# Substitutions at the interface of a nanobody with a DUF1508 protein

The surface covered by the nanobody, on a DUF1508 domain-containing protein from Roseobacteraceae, consisted mainly of β-strands bearing aromatic, aliphatic and acidic side chains. It extended into a loop following one strand and onto the C-terminal tail.

Target sequence: MDGAAKVVDSSLSQAVYVDGFVFDVFIYRLDGDATWTLEVVDEVGGAHIWTTDFASDLDALAAAQTAIRKVGPVAFMSDDGEPTAS

Starting nanobody: EVQLVESGGGVVQPGGSLRLSCAASGFAIVISGMEWVRQAPGKGPEWVSSILGWQGTILYADSVKGRFTISRDNSKNTLYLQMNSLRPEDTALYYCARGEQIGLYYIPGASDYSSQGTLVTVSS

The two are predicted to dock like this:
């Protein structure tokens, strides 16, 4: 049907700073979707993507901040989404 | 409704190259974790490579780093794997998959949808 999906960026996408580390928070959705996708890229280039959708971009931002602070920024960057070999 | 259709497998000599394609429908790959997985005869599935989300962060298994390149064309909703310097141990059924969520984090190598697979045979 549609040849390409159009991604809508939230105005809440922003850099988040925790203990001197920077995390780029991306909050986005497909045009026409009701829910938001959350993706965080840490300062060493690790990607952390939530496959759970968020009803609001505010909830997504809060989830990112909570995860980074609760886990701790160093530990969060150590869990960079790299899969273990099977 | 979700559908992944792969192509591009075949028989090549060691040192050869192949390019695999995976056309997705029913969802947008640009907002998903997409991956290639292979299964050699008599063995379990082995994760090969992932490309993640809007920013397109790329991960490779150590066994393929420097030889394989994952890419995508979001406008065609299509995932690719360029395989160079192929070795006999790369012989496997290759399939593409959409990653599965476990907890709050995406877990590469676990998938909720996968394609049927395309056979790659590397032999002299």
């Amino acid at each position: 049907m549609d040849g390409a999906a159009k991604v809508v960026d939230s105005s809440l996408s922003q850099a988040v700073y925790v203990d001197g580390f920077v995390f780029d928070v991306f909050i986005y959705r497909l045009d026409g979707d009701a829910t938001w996708t959350l993706e965080v890229v840490d300062e060493v280039g690790g990607a952390h993507i939530w496959t759970t959708d968020f009803a609001s971009d505010l909830d997504a931002l809060a989830a990112a901040q909570t995860a980074i602070r609760k886990v701790g920024p160093v530990a969060f960057m150590s869990d960079d989404g790299e899969p273990t070999a099977s | 409704e979700v559908q992944l259709v792969e192509s591009g497998g075949g028989v090549v000599q060691p040192g050869g190259s192949l390019r695999l394609s995976c056309a997705a429908s029913g969802f947008a790959i640009v907002i998903s974790g997409m991956e290639w997985v292979r299964q050699a005869p008599g063995k379990g599935p082995e994760w090969v490579s992932s490309i993640l989300g809007w920013q397109g962060t790329i991960l490779y298994a150590d066994s393929v780093k420097g030889r394989f390149t994952i890419s995508r064309d979001n406008s065609k909703n299509t995932l690719y794997l360029q395989m160079n310097s192929l070795r006999p141990e790369d012989t496997a059924l290759y399939y593409c998959a959409r990653g599965e969520q476990i907890g709050l984090y995406y877990i590469p190598g676990a998938s909720d949808y996968s394609s049927q697979g395309t056979l790659v045979t590397v032999s002299s």

All structures and effects on binding were inferred from computer predictions, not measured. Numbering runs sequentially along each chain, without an antibody scheme, and residues belong to the binder unless assigned to the target. Each variant was built from, and compared with, the best design at that point, called the working design.

## CDR2 and CDR3 across the target surface

W54Y/Q101K/Y106L altered two binding loops. W54 had rested against target V7, D9 and Y28, Q101 had hydrogen-bonded to target T51, and Y106 had paired its backbone with that of target I49. The resulting binder was predicted to grip more firmly and became the working design. Y54 lost the target D9 contact, and K101 touched target T51 without the hydrogen bond. L106 kept the pairing and added packing against target I49, while L104 gained a backbone hydrogen bond to target T51. A closer fit along this strand may have outweighed the losses, although no substitution was isolated.

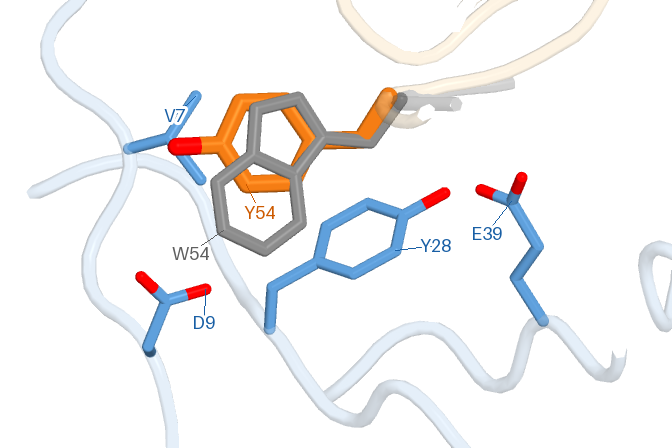
W54Y beside target V7, D9, Y28 and E39, with the old side chain gray, the new one orange and target residues blue. Throughout, dashed lines are the polar contacts of just the one model drawn; the description keeps to bonds found in a majority of the models.

S111F replaced a serine that had no persistent contact with the target. Predicted affinity went up, and the substitution was carried forward. The phenylalanine made no lasting contact either, so the contacts did not explain the gain.

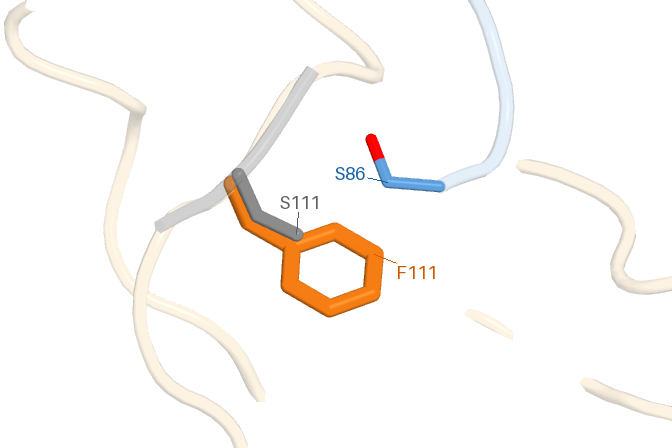
S111F shown with target S86.

## CDR3 along target H48 to T51

In Y105K/A110S/F111Y, only Y105 had engaged the target, lying against its H48, I49 and W50. When introduced together, these substitutions severely impaired modelled binding. K105 retained only target H48, and the nanobody shifted, gaining hydrogen bonds elsewhere but losing the contacts of A28 and I31 with target L30. Loss of the ring's broad packing surface was a plausible cause.

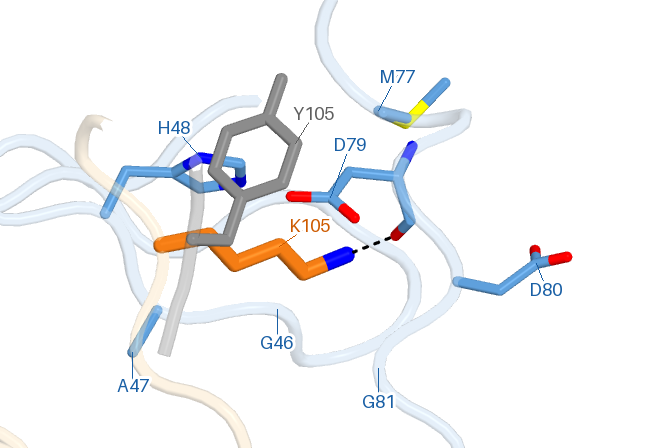
Y105K near target H48, D79 and G81, with the old binder superimposed on the new pose.

L52I/Y105W enlarged the same ring and changed a leucine that had grazed target E39 and I49. In this binder, the pair reduced predicted binding. I52 remained peripheral, while W105 kept target H48 and W50 but exchanged target I49 for F76. The larger indole may have suited the strand less well, though I52 could also have contributed.

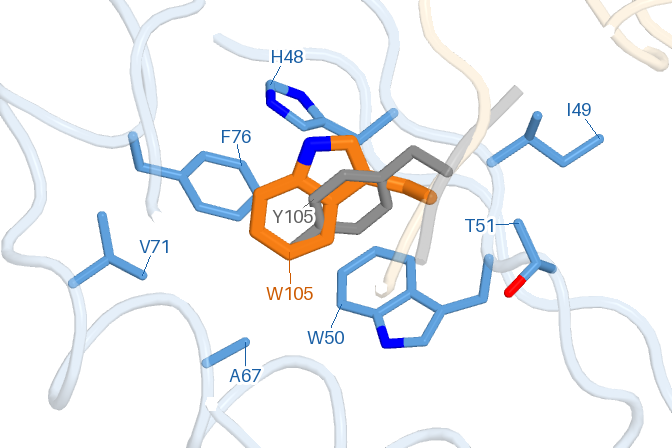
Y105W among target H48, I49, W50 and F76.

G26D/E100N/Y105S removed the ring, along with a glycine lacking steady contacts and a glutamate that had brushed target T51. The combination was expected to weaken binding greatly. D26 and N100 left the contacts at their positions unchanged, whereas S105 no longer engaged the target. Serine was probably too short to span the surface that tyrosine had covered.

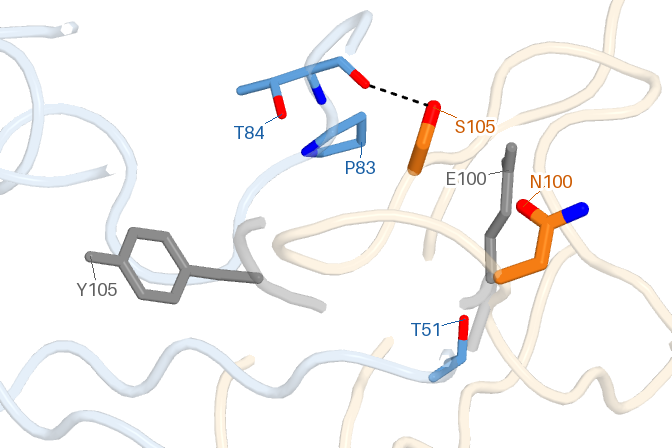
Y105S and E100N with target T51, P83 and T84, the old binder superimposed on the new pose.

G103E added a side chain where glycine had formed a backbone hydrogen bond to target T51. With this single change, computed binding fell sharply. E103 lost the bond and only skimmed that threonine, suggesting that the loop needed glycine's small size or backbone freedom to approach it.

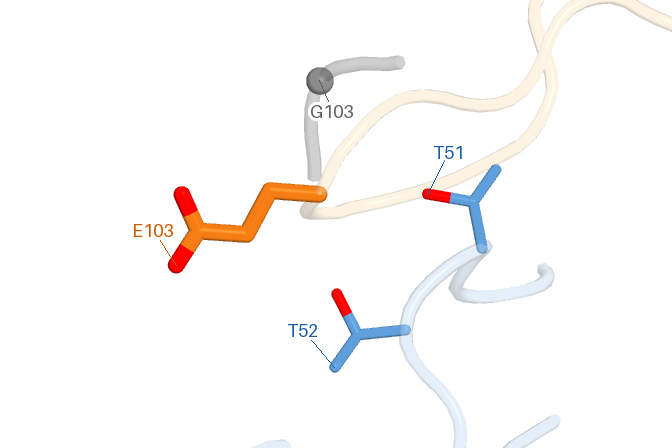
G103E beside target T51 and T52, with the old binder superimposed on the new pose.

## CDR2 on the strands around target Y28

Y54V/G109N replaced a tyrosine seated on target V7 and Y28 and a glycine without steady contacts. It yielded a binder predicted to hold the target far less firmly. V54 preserved that packing and the backbone hydrogen bonds to target Y28 and E39. However, the pose moved, breaking the bonds from L104 to target T51 and separating Y105 from target H48. These losses lay in CDR3, so replacing G109 may have distorted that loop, although the smaller valine could have shared responsibility.

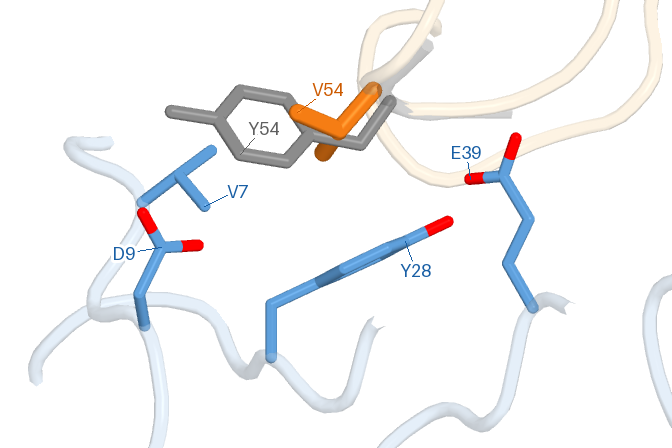
Y54V with target V7, D9, Y28 and E39.

G26L/Y54H/G109M changed the same two positions and G26, which also had no steady partner. Predicted affinity dropped steeply. No reliable binding arrangement emerged, so the loss could not be traced to particular contacts.

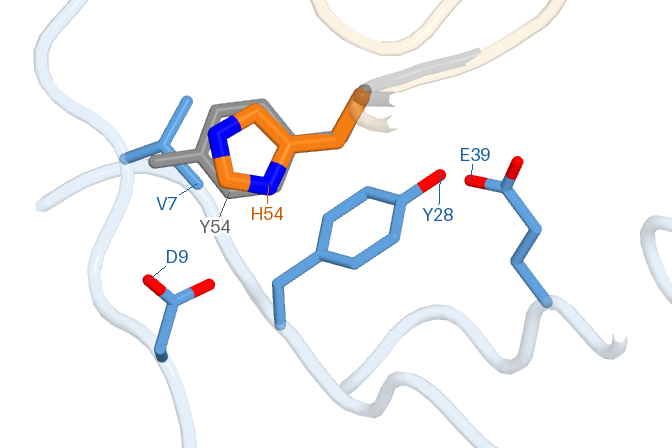
Y54H with target V7, D9, Y28 and E39.

Y54W/A110N returned tryptophan to the site on target V7 and Y28 and replaced an alanine with no stable contact. Together, the substitutions improved modelled binding, and both entered the working design. W54 kept the backbone hydrogen bonds and additionally reached target D9 and F26, while N110 found no steady partner. Wider coverage by the indole was the likely benefit, but an indirect effect of N110 could not be excluded.

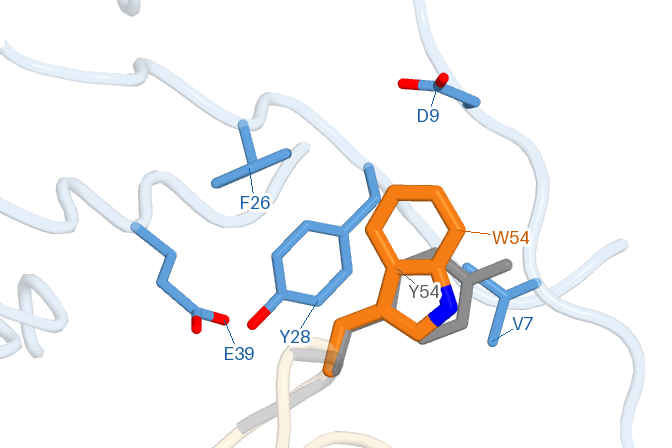
Y54W among target V7, D9, F26, Y28 and E39.

A28M/W54H exchanged that tryptophan for a smaller ring and lengthened an alanine that had touched target L30. In this binder, the pair greatly reduced predicted binding. M28 added target A5, but H54 lost target D9 and F26, and Q55 lost its backbone hydrogen bond to target E39. The more polar imidazole may have supported CDR2 less well on this partly hydrophobic patch, though its effect was not separated from that of M28.

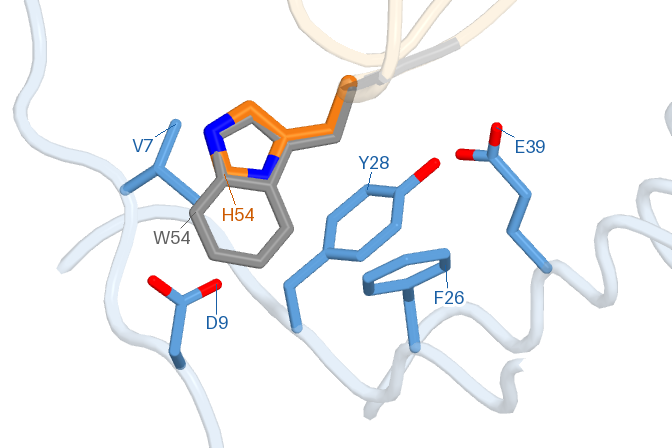
W54H among target V7, D9, F26, Y28 and E39.

## CDR3 around target I49 and T51

G103Y/Y105F/L106H changed the glycine bonded to target T51, the tyrosine spanning target H48 to W50, and the leucine on target I49. It was expected to weaken binding substantially. Y103 and H106 kept their backbone hydrogen bonds, and F105 reached target F76 and G81, but neither F105 nor H106 packed against target I49. W54, L104 and P108 each lost an interaction too. Backbone bonding was apparently insufficient when the surrounding side chains fitted differently.

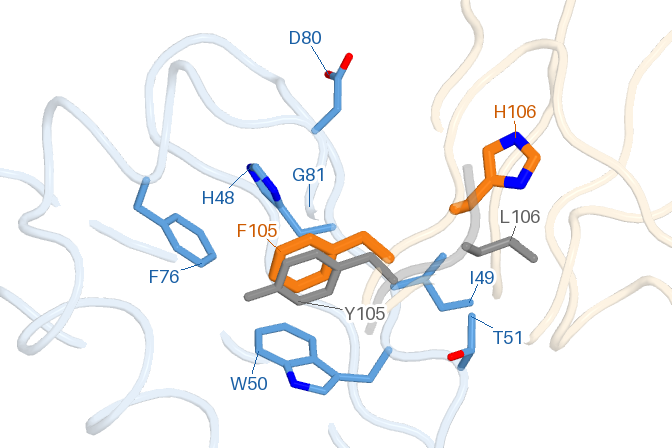
Y105F and L106H with target H48, I49, W50, F76 and G81.

In L52M/K101I/G109S, K101 had leaned on target T51, while L52 had grazed target E39 and I49, and G109 target P83. Computed binding went down markedly. The variant could not be placed confidently on the target, leaving no contacts to explain the result. Like two earlier unfavorable variants, it lacked G109, hinting at a role for that glycine in loop shape.

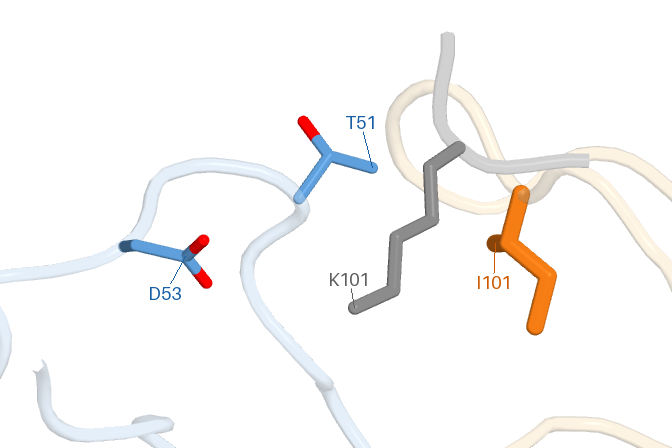
K101I near target T51 and D53, with the variant superimposed on the earlier design's pose.

L104W enlarged a residue held to target T51 by backbone hydrogen bonds. The resulting binder had a far weaker predicted grip. W104 lost those bonds and made only glancing contact with target I49, W50 and T51, while Y105 exchanged target W50 for G81. The bulky indole probably kept the loop's backbone from settling against the target.

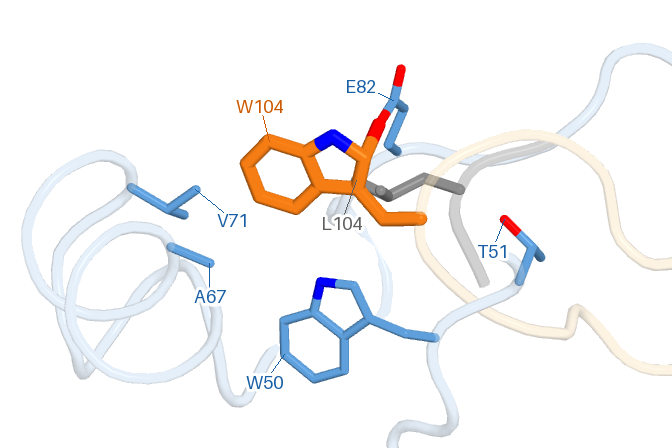
L104W with target W50, T51, A67 and V71.

## The target's strand face and C-terminal tail

W54Y/Q55P altered adjacent CDR2 residues. W54 had covered target V7, D9, F26 and Y28, and Q55 had lain against target F26, E39 and V41, with a backbone hydrogen bond to that glutamate. Predicted affinity fell steeply, and no dependable pose was obtained. Tyrosine had been accommodated at position 54 before, making proline the likelier cause, since it restricts the backbone and lacks an amide hydrogen to donate.

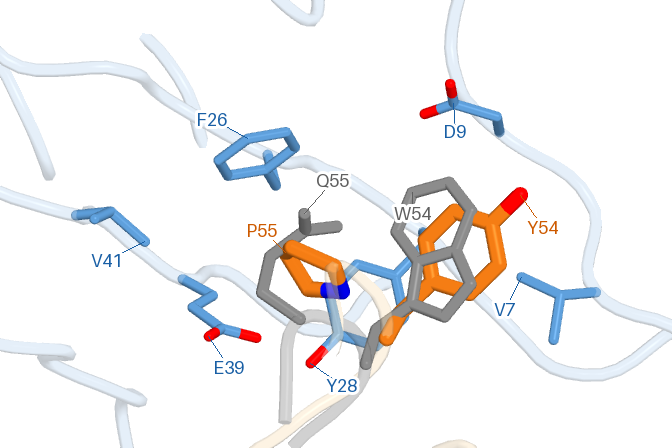
W54Y and Q55P with target V7, F26, Y28, E39 and V41.

L104E/L106H/P108K replaced the leucines paired with target T51 and I49 and a proline resting on target G81 and P83. Introducing all three strongly impaired modelled binding. E104 lost steady contact, and H106 merely brushed target D80, although K108 formed a hydrogen bond to the backbone of target G81. Polar replacements appeared to dislodge CDR3 from the strand, and the new bond to the tail did not compensate.

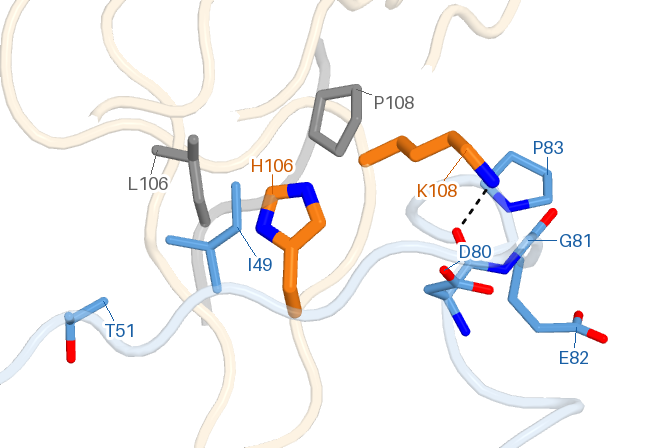
P108K and L106H with target I49, D80, G81 and P83.

W54Y/Y105L/P108Y changed residues that had covered, respectively, the target's Y28 patch, its H48 to W50 segment and its tail. In this binder, the set sharply reduced predicted binding. The bound arrangement was too uncertain to assign contacts, though disturbing three packing sites at once may have left too little to anchor it.

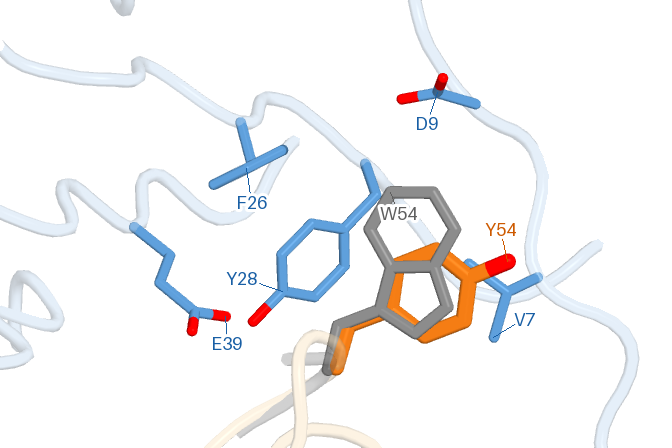
W54Y beside target V7, D9, F26, Y28 and E39.

W54Y/K101Q/Y105G altered the same two aromatic residues and the lysine against target T51. It was expected to weaken binding considerably. Y54 lost target D9 and F26, G105 scarcely reached target I49, and the nanobody shifted. Q101 gained a backbone hydrogen bond to target T51, but G103 and L104 each lost one, and L104 now lay against target V71 and F76. Removing the ring at position 105 plausibly let CDR3 slip, since Y54 and Q101 had each occurred in earlier working designs.

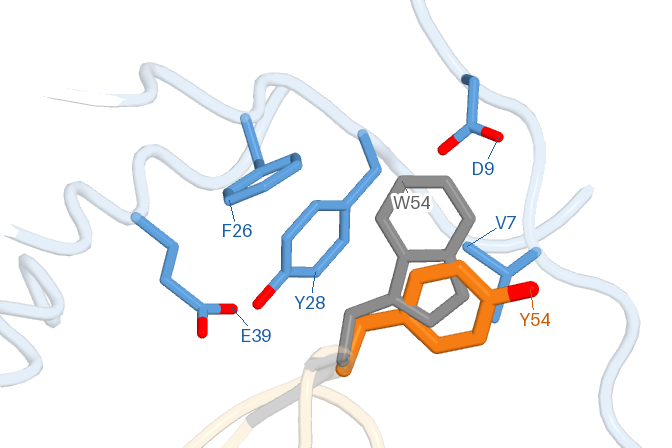
W54Y shown with target V7, D9, F26, Y28 and E39.

## The interface as a whole

The best design overall was the one produced by Y54W/A110N. It differed from the start by Q101K/Y106L/A110N/S111F, had a confidently modelled interface, and was predicted to bind far better.

Final nanobody: EVQLVESGGGVVQPGGSLRLSCAASGFAIVISGMEWVRQAPGKGPEWVSSILGWQGTILYADSVKGRFTISRDNSKNTLYLQMNSLRPEDTALYYCARGEKIGLYLIPGNFDYSSQGTLVTVSS

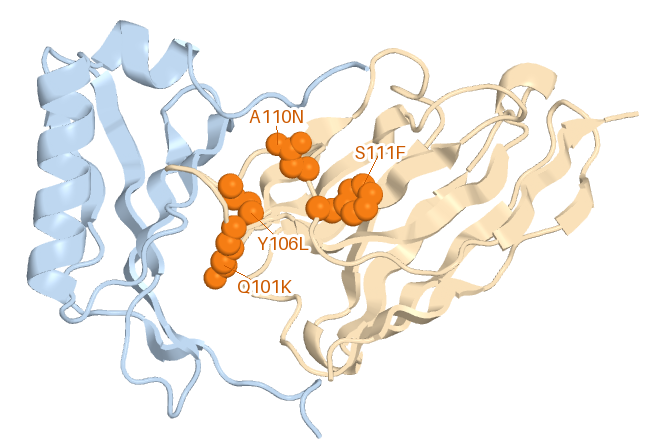
The final complex, with the target pale blue, the binder pale orange and side chains that differ from the start as orange spheres.

The predictions favored a binder anchored in two regions. In CDR2, they favored a large aromatic residue at position 54, with tryptophan covering target V7, D9, F26 and Y28 most fully, next to a Q55 able to hydrogen-bond to target E39. In CDR3, they favored close backbone pairing with target I49 and T51, supported by glycine at 103, leucines at 104 and 106, and tyrosine at 105. Around these anchors, nonpolar A28, V30 and I31 covered target V7, Y28 and L30, while W47 and P108 met the tail. K101 and N110 accompanied predicted gains without being tested alone, and F111 helped for no reason evident in its contacts.

The clearest changes to avoid were glutamate at 103 and tryptophan at 104, each of which greatly weakened predicted binding by itself. On the less direct evidence of combined substitutions, the predictions also disfavored replacing Y105 or G109, placing valine or histidine at 54 or proline at 55, and exchanging the two CDR3 leucines for polar residues.